# Computational minibinder designs against a RimI-like acetyltransferase

Target, ribosomal protein S18 acetylase RimI-like enzyme from Gammaproteobacteria: MEYGLRQATEDDYEFCYDLTKQNMYDLFCRHWGGWVDSEFRKGFVIENIQILLVHGQRIGYFCCKVSEDSIYIDNLQIASRYQGRGIGGKILSDFLDRHRDTVIKLTTFVDNPAAKLYERLDFQVVEKNGPTIKMEKNLTRLCRAPTSNAGEH

Starting minibinder, 71 residues: MEKEELKEALRKARVEHMRSGPELADESMTHKEFVKMLYEVGFISKEEYEELEKYSEEELKELLREVVKEN

Predicted starting complex, target first:
């Protein structure tokens, strides 16, 4: 499935808010006792966000935090009708290709099906904290074991 | 641990949960199960979770509502 990415602008705030609220509102009312509109703005830094487009329609957003020597993948929100179609994996794979010269970091659950995708994309587990794991993809040109393959007899 | 410290930890966990998407919890969880999940995913510490374990289901529900109201 073809998709586009573009930098978010202030015109995208309500879309990102509405999508996040669609995904989270009932859970927050049930478990946290309510939804506070202003909390979304506090955690939403436009500079860190790219808008996902399919056929010119906004279908989600991708959030990452860029540091001097690494990028942390923070969140990927996709409209429910586009979930389960492999688009998230394709977005991530393309992102990693564009950032081959930067260490990429993320946190996920050990039993999240996406963790197997991350391992296939050369993320390595660097820390475990209960059910969560921190993963890093080091620079693509650094291969840990190319010489070990040459010696497999 | 002071109750206000516990509420502040829960405020931070709430933002972490909002940023983590809907898959961490479902509508069938009790509040006890929910706070256990917050600890298991690393949004709250062991010490914070041990304090929350002392609360009944109804007390947890009220505490979580206080966090929302005090924002």
């Amino acid at each position: 499935m073809e998709y586009g990415l573009r930098q978010a602008t202030e015109d995208d705030y309500e879309f990102c808010y509405d999508l996040t609220k669609q995904n989270m509102y009932d859970l927050f009312c049930r478990h946290w006792g309510g939804w506070v509109d202003s909390e979304f703005r506090k955690g939403f830094v436009i500079e860190n966000i790219q808008i996902l487009l399919v056929h010119g329609q906004r279908i989600g957003y991708f959030c990452c935090k860029v540091s001097e020597d690494s990028i942390y993948i923070d969140n990927l929100q996709i409209a429910s009708r586009y979930q389960g179609r492999g688009i998230g994996g394709k977005i991530l794979s393309d992102f990693l290709d564009r950032h081959r010269d930067t260490v990429i970091k993320l946190t996920t659950f050990v039993d999240n099906p996406a963790a197997k995708l991350y391992e296939r994309l050369d993320f390595q587990v660097v820390e475990k904290n209960g059910p969560t794991i921190k993963m890093e993809k080091n620079l693509t040109r650094l291969c840990r074991a190319p010489t070990s393959n040459a010696g497999e007899h | 641990m002071e109750k206000e410290e516990l509420k502040e930890a829960l405020r931070k966990a709430r933002v972490e949960h909002m940023r983590s998407g809907p898959e961490l919890a479902d509508e069938s969880m009790t509040h006890k199960e929910f706070v256990k999940m917050l600890y298991e995913v690393g949004f709250i510490s062991k010490e914070e979770y041990e304090e929350l374990e002392k609360y009944s289901e109804e007390e947890l529900k009220e505490l979580l509502r206080e966090v929302v109201k005090e924002n």

Every structure and every ranking reported here was predicted by computer, and none was measured at the bench. Enzymes of the RimI family transfer an acetyl group to the N-terminus of a ribosomal protein.

The site on the target combined a helical, partly aromatic surface (F28, W32, F40, with E39 among them), a glycine-containing loop (G33 to V36) and strand residues around T107 to F109 and E127 to K134. In the starting model, helix 1 of the binder lay along the helical surface through L10, R14, H17 and M18. The binder's loop from P22 to E27 ran past M24, R30 and F109, helix 2 reached W32 and P131, and L64 in helix 4 also met W32.

Each design below changed the current template, and its predicted binding was ranked against that template. A design that ranked higher became the next template.

## 1. M to Q at position 18

M18 sat in helix 1 of the binder, where its side chain packed against the target's F28, W35, E39 and F40. The swap to Q kept a long, flexible chain but made its end polar.

The design ranked far lower, and the template stayed as it was. Q18 could not be placed with confidence, so its contacts cannot be read. A likely reason is that Q offered these aromatic residues neither a greasy surface nor a ring.

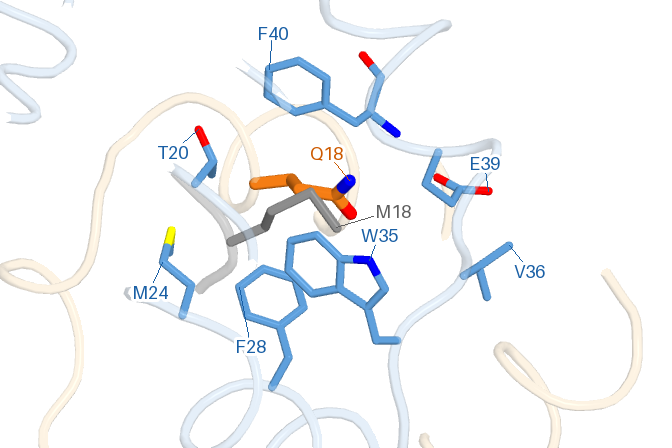
Close-up of M to Q at position 18, with the old side chain gray, the new one orange and target residues including F28, W35, E39 and F40 blue. Each close-up shows one of several predicted models, with close polar atoms joined by dashes; some don't hold up in repeat predictions, and the text doesn't count them.

## 2. E to T at position 27

E27 lay in the loop between helices 1 and 2. It formed a salt bridge with the target's R30, packed against it and bonded to it through the binder backbone. The swap to T removed the charge and shortened the side chain.

The design ranked level with the template, which was kept. T27 still held the backbone hydrogen bond to R30 and touched the target's D26, L27 and R30, while the binder's H31 gained a hydrogen bond to R30. These contacts may have offset the lost salt bridge.

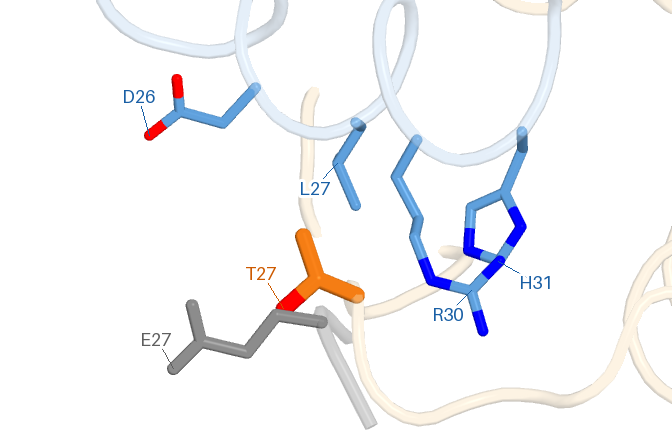
Close-up of E to T at position 27, with target residues D26, L27, R30 and H31.

## 3. L to M at position 64

L64, in helix 4, packed on the target's W32. The swap to M exchanged a branched hydrophobic side chain for a longer, unbranched one.

This design ranked far higher and became the template, so M64 was carried forward. M64 still packed on W32. Elsewhere, R14 gained a hydrogen bond to the backbone of W32, V15 met K42 and V68 met G33. The flexible M may have fitted the broad W32 ring better, with the neighboring contacts improving alongside.

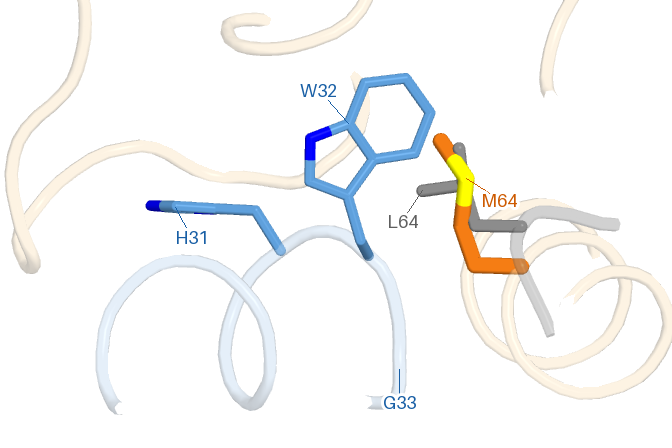
Close-up of L to M at position 64, with target residues H31, W32 and G33.

## 4. A to L at position 25, H to N at position 31, V to N at position 68

Three swaps came together. A25, in the loop, touched the target's L27. H31, in helix 2, packed on the target's own H31 and made a side-chain hydrogen bond to the backbone of R30. V68, in helix 4, rested on G33 and G34.

The design ranked lower, and none of the swaps was kept. L25 reached M24, L27 and F28, and N68 bonded to the backbone of W32 and G33, but N31 hardly met the target. A13 also lost W32, and R14 lost its bonds to the backbone of W32 and G34. The weakened R14 contacts may account for the drop, though the share of each swap is unknown.

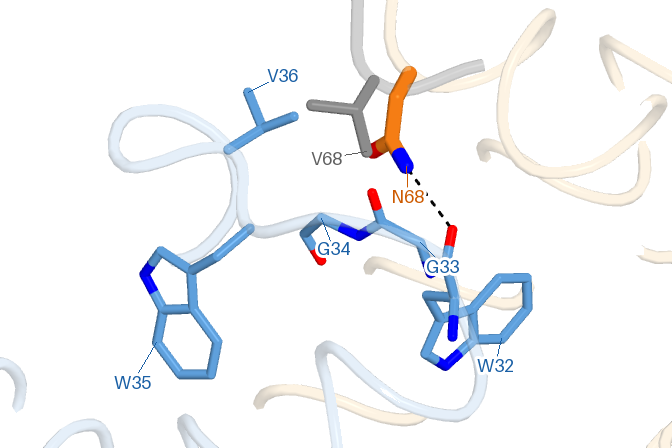
Close-up of V to N at position 68, with target residues W32, G33, G34, W35 and V36.

## 5. E to N at position 23, L to W at position 24, E to F at position 40

Two loop swaps were joined by one in helix 2. E23 lay at the edge of the interface near the target's N112, L24 packed on F109, and E40 packed on P131.

The design ranked higher, and all three swaps entered the template. N23 made only slight contact with F109. W24 spread over T107, T108 and F109, and F40 covered N129, G130 and P131, with backbone hydrogen bonds to N129 and T132. M37 also reached F109. The larger aromatic side chains probably buried more of the strand surface, but the gain belongs to the set, not to any one swap.

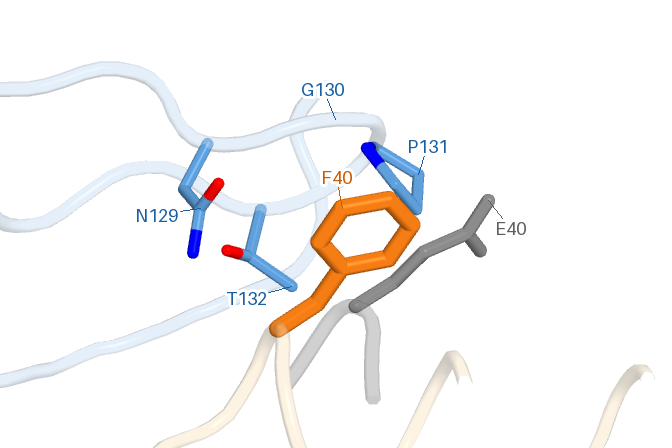
Close-up of E to F at position 40, with target residues N129, G130, P131 and T132.

## 6. W to L at position 24, E to P at position 27

Both swaps fell in the binder's loop. W24 was packed on T107, T108 and F109. E27 packed on R30 and bonded to it through the binder backbone.

The design ranked higher again, and L24 and P27 joined the template. L24 touched only T107, while P27 kept the backbone hydrogen bond to R30. N23 now bonded to N112 and K36 packed on N129. In return, M37 lost F109, P22 lost N23 of the target, and F40 lost its backbone bond to N129. The binder's D26 also came near D111, a like charge. With contacts both won and lost, the interface does not clearly explain the gain.

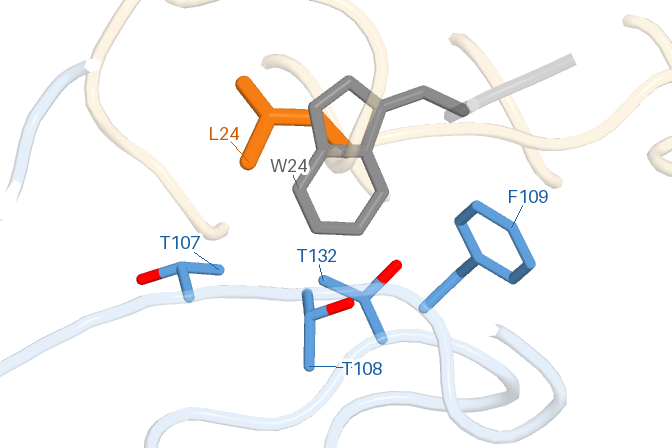
Close-up of W to L at position 24, with target residues T107, T108, F109 and T132.

## 7. P to V at position 22, P to N at position 27, L to M at position 38

P22, at the start of the loop, packed on the target's M24 and Q77. P27 held its backbone hydrogen bond to R30, and L38, in helix 2, packed on W32.

The design ranked lower, and the template was unchanged. V22 turned to F109, N27 bonded to R30 through its side chain, and M38 stayed on W32. The N23 bond to N112 disappeared, as did the L24 contact with T107. The loop had evidently settled differently, which may have cost more than it gained, but the three swaps cannot be separated.

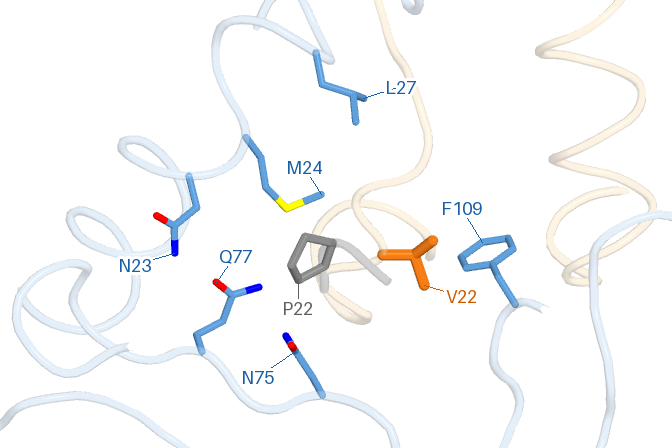
Close-up of P to V at position 22, with target residues including M24, L27, Q77 and F109.

## 8. R to M at position 14

R14, near the middle of helix 1, packed on F28, W32 and E39. It also formed a salt bridge with E39 and hydrogen bonds to the backbone of W32 and G34. The swap to M kept a long side chain but removed its charge.

The design ranked far lower and was not carried forward. The model gave no reliable placement for M14. The likely cause is that M, being uncharged, could not replace the salt bridge to E39.

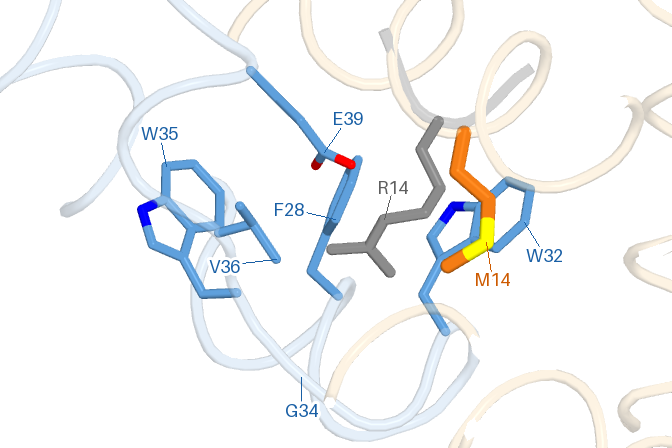
Close-up of R to M at position 14, laid onto the earlier design's pose, with target residues including F28, W32, G34 and E39.

## 9. P to F at position 22, H to P at position 31

P22 again packed on M24 and Q77 of the target. H31 made its side-chain hydrogen bond to the backbone of R30.

The pair ranked far lower, and the template stayed in place. F22 moved onto T107 and T108, and P31 had no lasting contact with the target. L24 shifted from T107 to F109, and N23 lost its bond to N112. The bulky F may have displaced the loop while P31 gave up a polar contact, but which mattered more is unresolved.

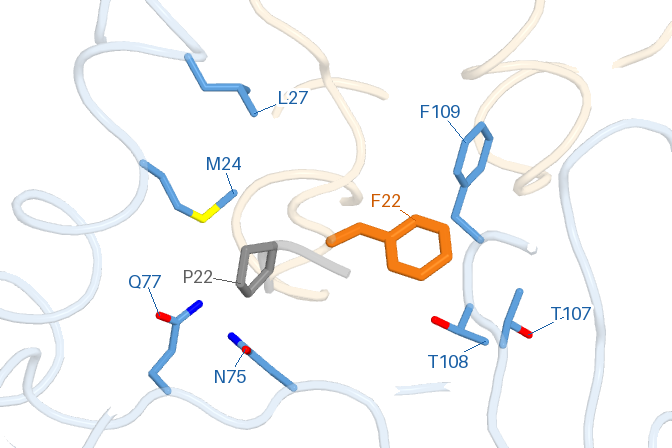
Close-up of P to F at position 22, with target residues including M24, Q77, T107, T108 and F109.

## 10. S to T at position 20, F to I at position 40

S20, at the end of helix 1, made a hydrogen bond to the target's D74. F40 lay across E127, K128, N129, T132, I133 and K134, with a backbone hydrogen bond to K134.

The design ranked far lower, and neither swap was retained. T20 packed on D74 without the hydrogen bond. I40 kept only N129 and T132, and the K36 and M37 contacts with those same two residues were lost. I is smaller than F and has no ring, so it probably covered less of the strands, though S20T may have contributed.

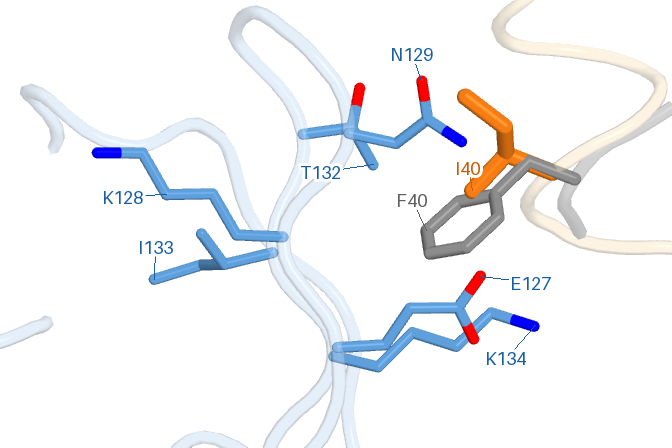
Close-up of F to I at position 40, with target residues E127, K128, N129, T132, I133 and K134.

## 11. M to L at position 18, S to N at position 20, D to V at position 26

M18 packed on F28, W35, E39 and F40, and S20 bonded to D74. D26, in the loop, bonded to the target's H31 through the binder backbone, packed on F109 and sat near the like-charged D111.

This design ranked about level, so the template was kept. L18 held F28, W35 and E39 but not F40. N20 only grazed Y72, D74 and N75. V26 kept its backbone bond and F109 while removing the like charge. That relief may have balanced the thinner contacts at the other positions.

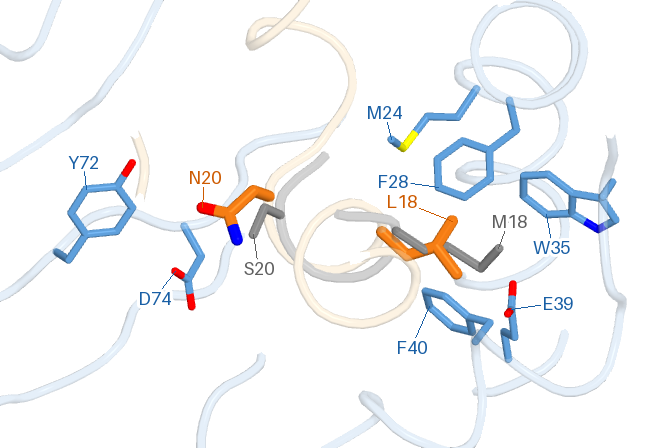
Close-up of M to L at position 18 and S to N at position 20, with target residues including F28, W35, E39 and D74.

## 12. R to Y at position 14, P to R at position 22

R14 held its salt bridge to E39, its backbone-directed hydrogen bonds to W32 and G34, and its packing on F28 and W32. P22 packed on M24 and Q77.

The design ranked far lower, leaving the template untouched. Neither new side chain had a trustworthy position. Y14 is aromatic but uncharged, so it could not restore the salt bridge to E39. R22 may also have contributed.

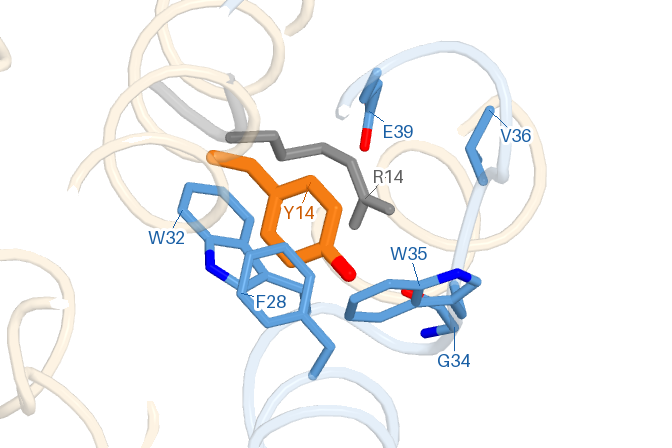
Close-up of R to Y at position 14, laid onto the earlier design's pose, with target residues including F28, W32, G34 and E39.

## 13. V to Y at position 15, H to Q at position 17, D to W at position 26

V15 packed on E39 and K42. H17 packed on F28 and hydrogen bonded to W32. D26 kept its backbone bond to the target's H31 and its contact with F109, close to D111.

The trio ranked far lower, and the template did not change. The model was too uncertain to show where any of the three new side chains sat. Two were much larger than the residues they replaced, so crowding is a plausible cause, but no single swap can be blamed.

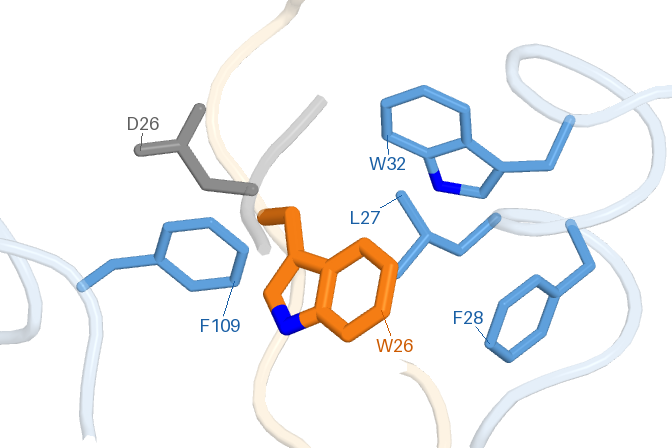
Close-up of D to W at position 26, with target residues L27, F28, W32 and F109.

## 14. M to H at position 18

M18 still packed on F28, W35, E39 and F40. The swap to H brought in a polar, aromatic ring.

The design ranked about level, and M18 remained in the template. H18 touched the same four residues. Its ring probably suited the aromatic neighbors well enough to make up for the lost greasy chain.

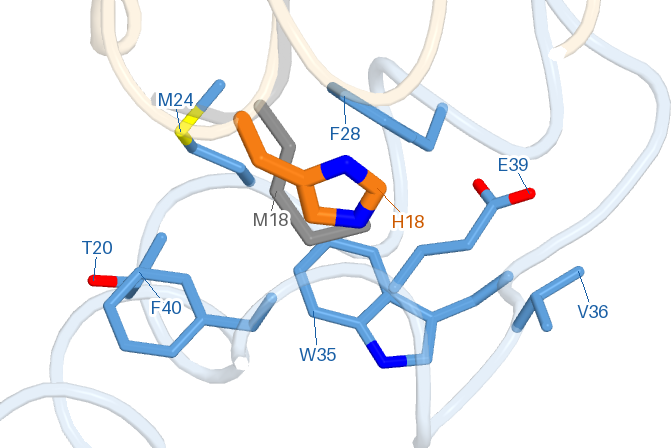
Close-up of M to H at position 18, with target residues including F28, W35, E39 and F40.

## 15. H to Q at position 31, V to L at position 68

H31 made its side-chain hydrogen bond to the backbone of R30, and V68 packed on G34.

The pair ranked about level, and the template was retained. Q31 packed on the target's H31 and bonded to both its side chain and its backbone, while L68 covered G33 and G34. Q could still hydrogen bond and L was still hydrophobic, which may be why little changed.

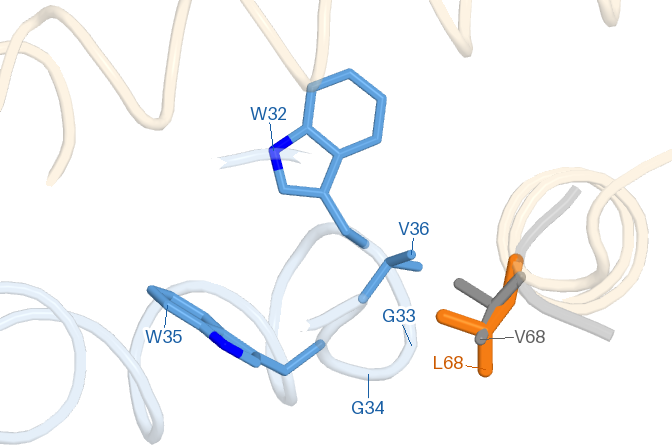
Close-up of V to L at position 68, with target residues W32, G33, G34, W35 and V36.

## 16. A to V at position 25

A25 made only light contact with the target's L27, H31 and F109. The swap to V added a little hydrophobic bulk.

The design ranked about level and was not carried forward. V25 packed on L27 and H31. M29 and the binder's H31 gained hydrogen bonds to the target's H31, while D26 lost its own. This exchange of contacts may explain the unchanged ranking.

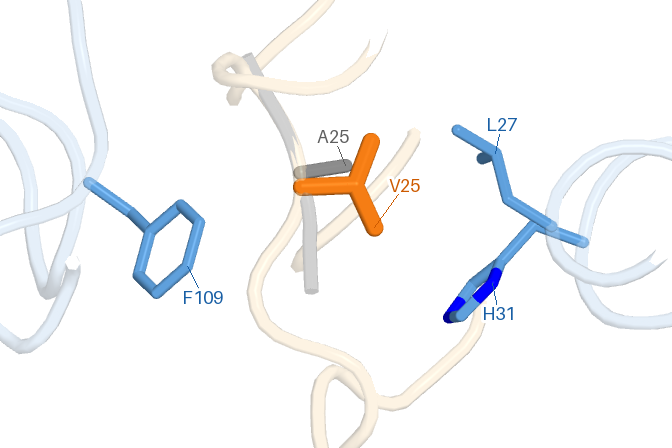
Close-up of A to V at position 25, with target residues L27, H31 and F109.

## Final design

The template from design 6 was never displaced and ranked far higher than the start. It carried N23, P27, F40 and M64, while position 24 had returned to L.

Final sequence: MEKEELKEALRKARVEHMRSGPNLADPSMTHKEFVKMLYFVGFISKEEYEELEKYSEEELKELMREVVKEN

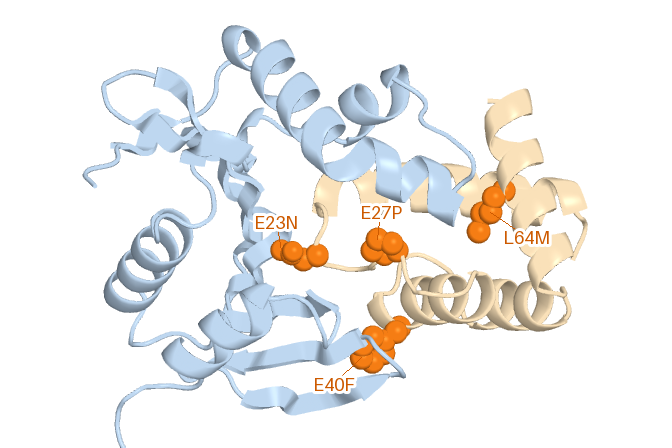
The whole final complex, with the target pale blue, the binder pale orange and the side chains that differ from the start shown as orange spheres.

## What this target wants from a binder

The predictions favor a positive charge at position 14, facing E39 between F28 and W32. M alone there ranked far lower, as did Y alongside a second swap. Position 18 favors a side chain that suits the aromatic patch of F28, W35 and F40: M and H ranked level, L did so within a set, and Q ranked far lower.

W32 calls for hydrophobic cover from L10, A13, F34, L38 and position 64, where M was clearly favored over L. At position 40, a large aromatic residue looks best against the 127 to 134 strands. F arrived in a set that ranked higher, and I appeared in a pair that ranked far lower.

The loop is less settled. P22 is the safer choice, since V, F and R all appeared in designs that ranked lower, though never alone. Position 27 accepted T in place of E, and P came in with a gain shared with L24. Small residues suit position 25, where A and V ranked level. At position 31, H or Q can hydrogen bond to the target, whereas N and P occurred only in lower-ranked sets. Position 68 tolerated V or L, and N there remains doubtful.

The main things to avoid are losing the charge at position 14, placing Q at position 18 and, more tentatively, adding bulk at positions 15, 22 and 26.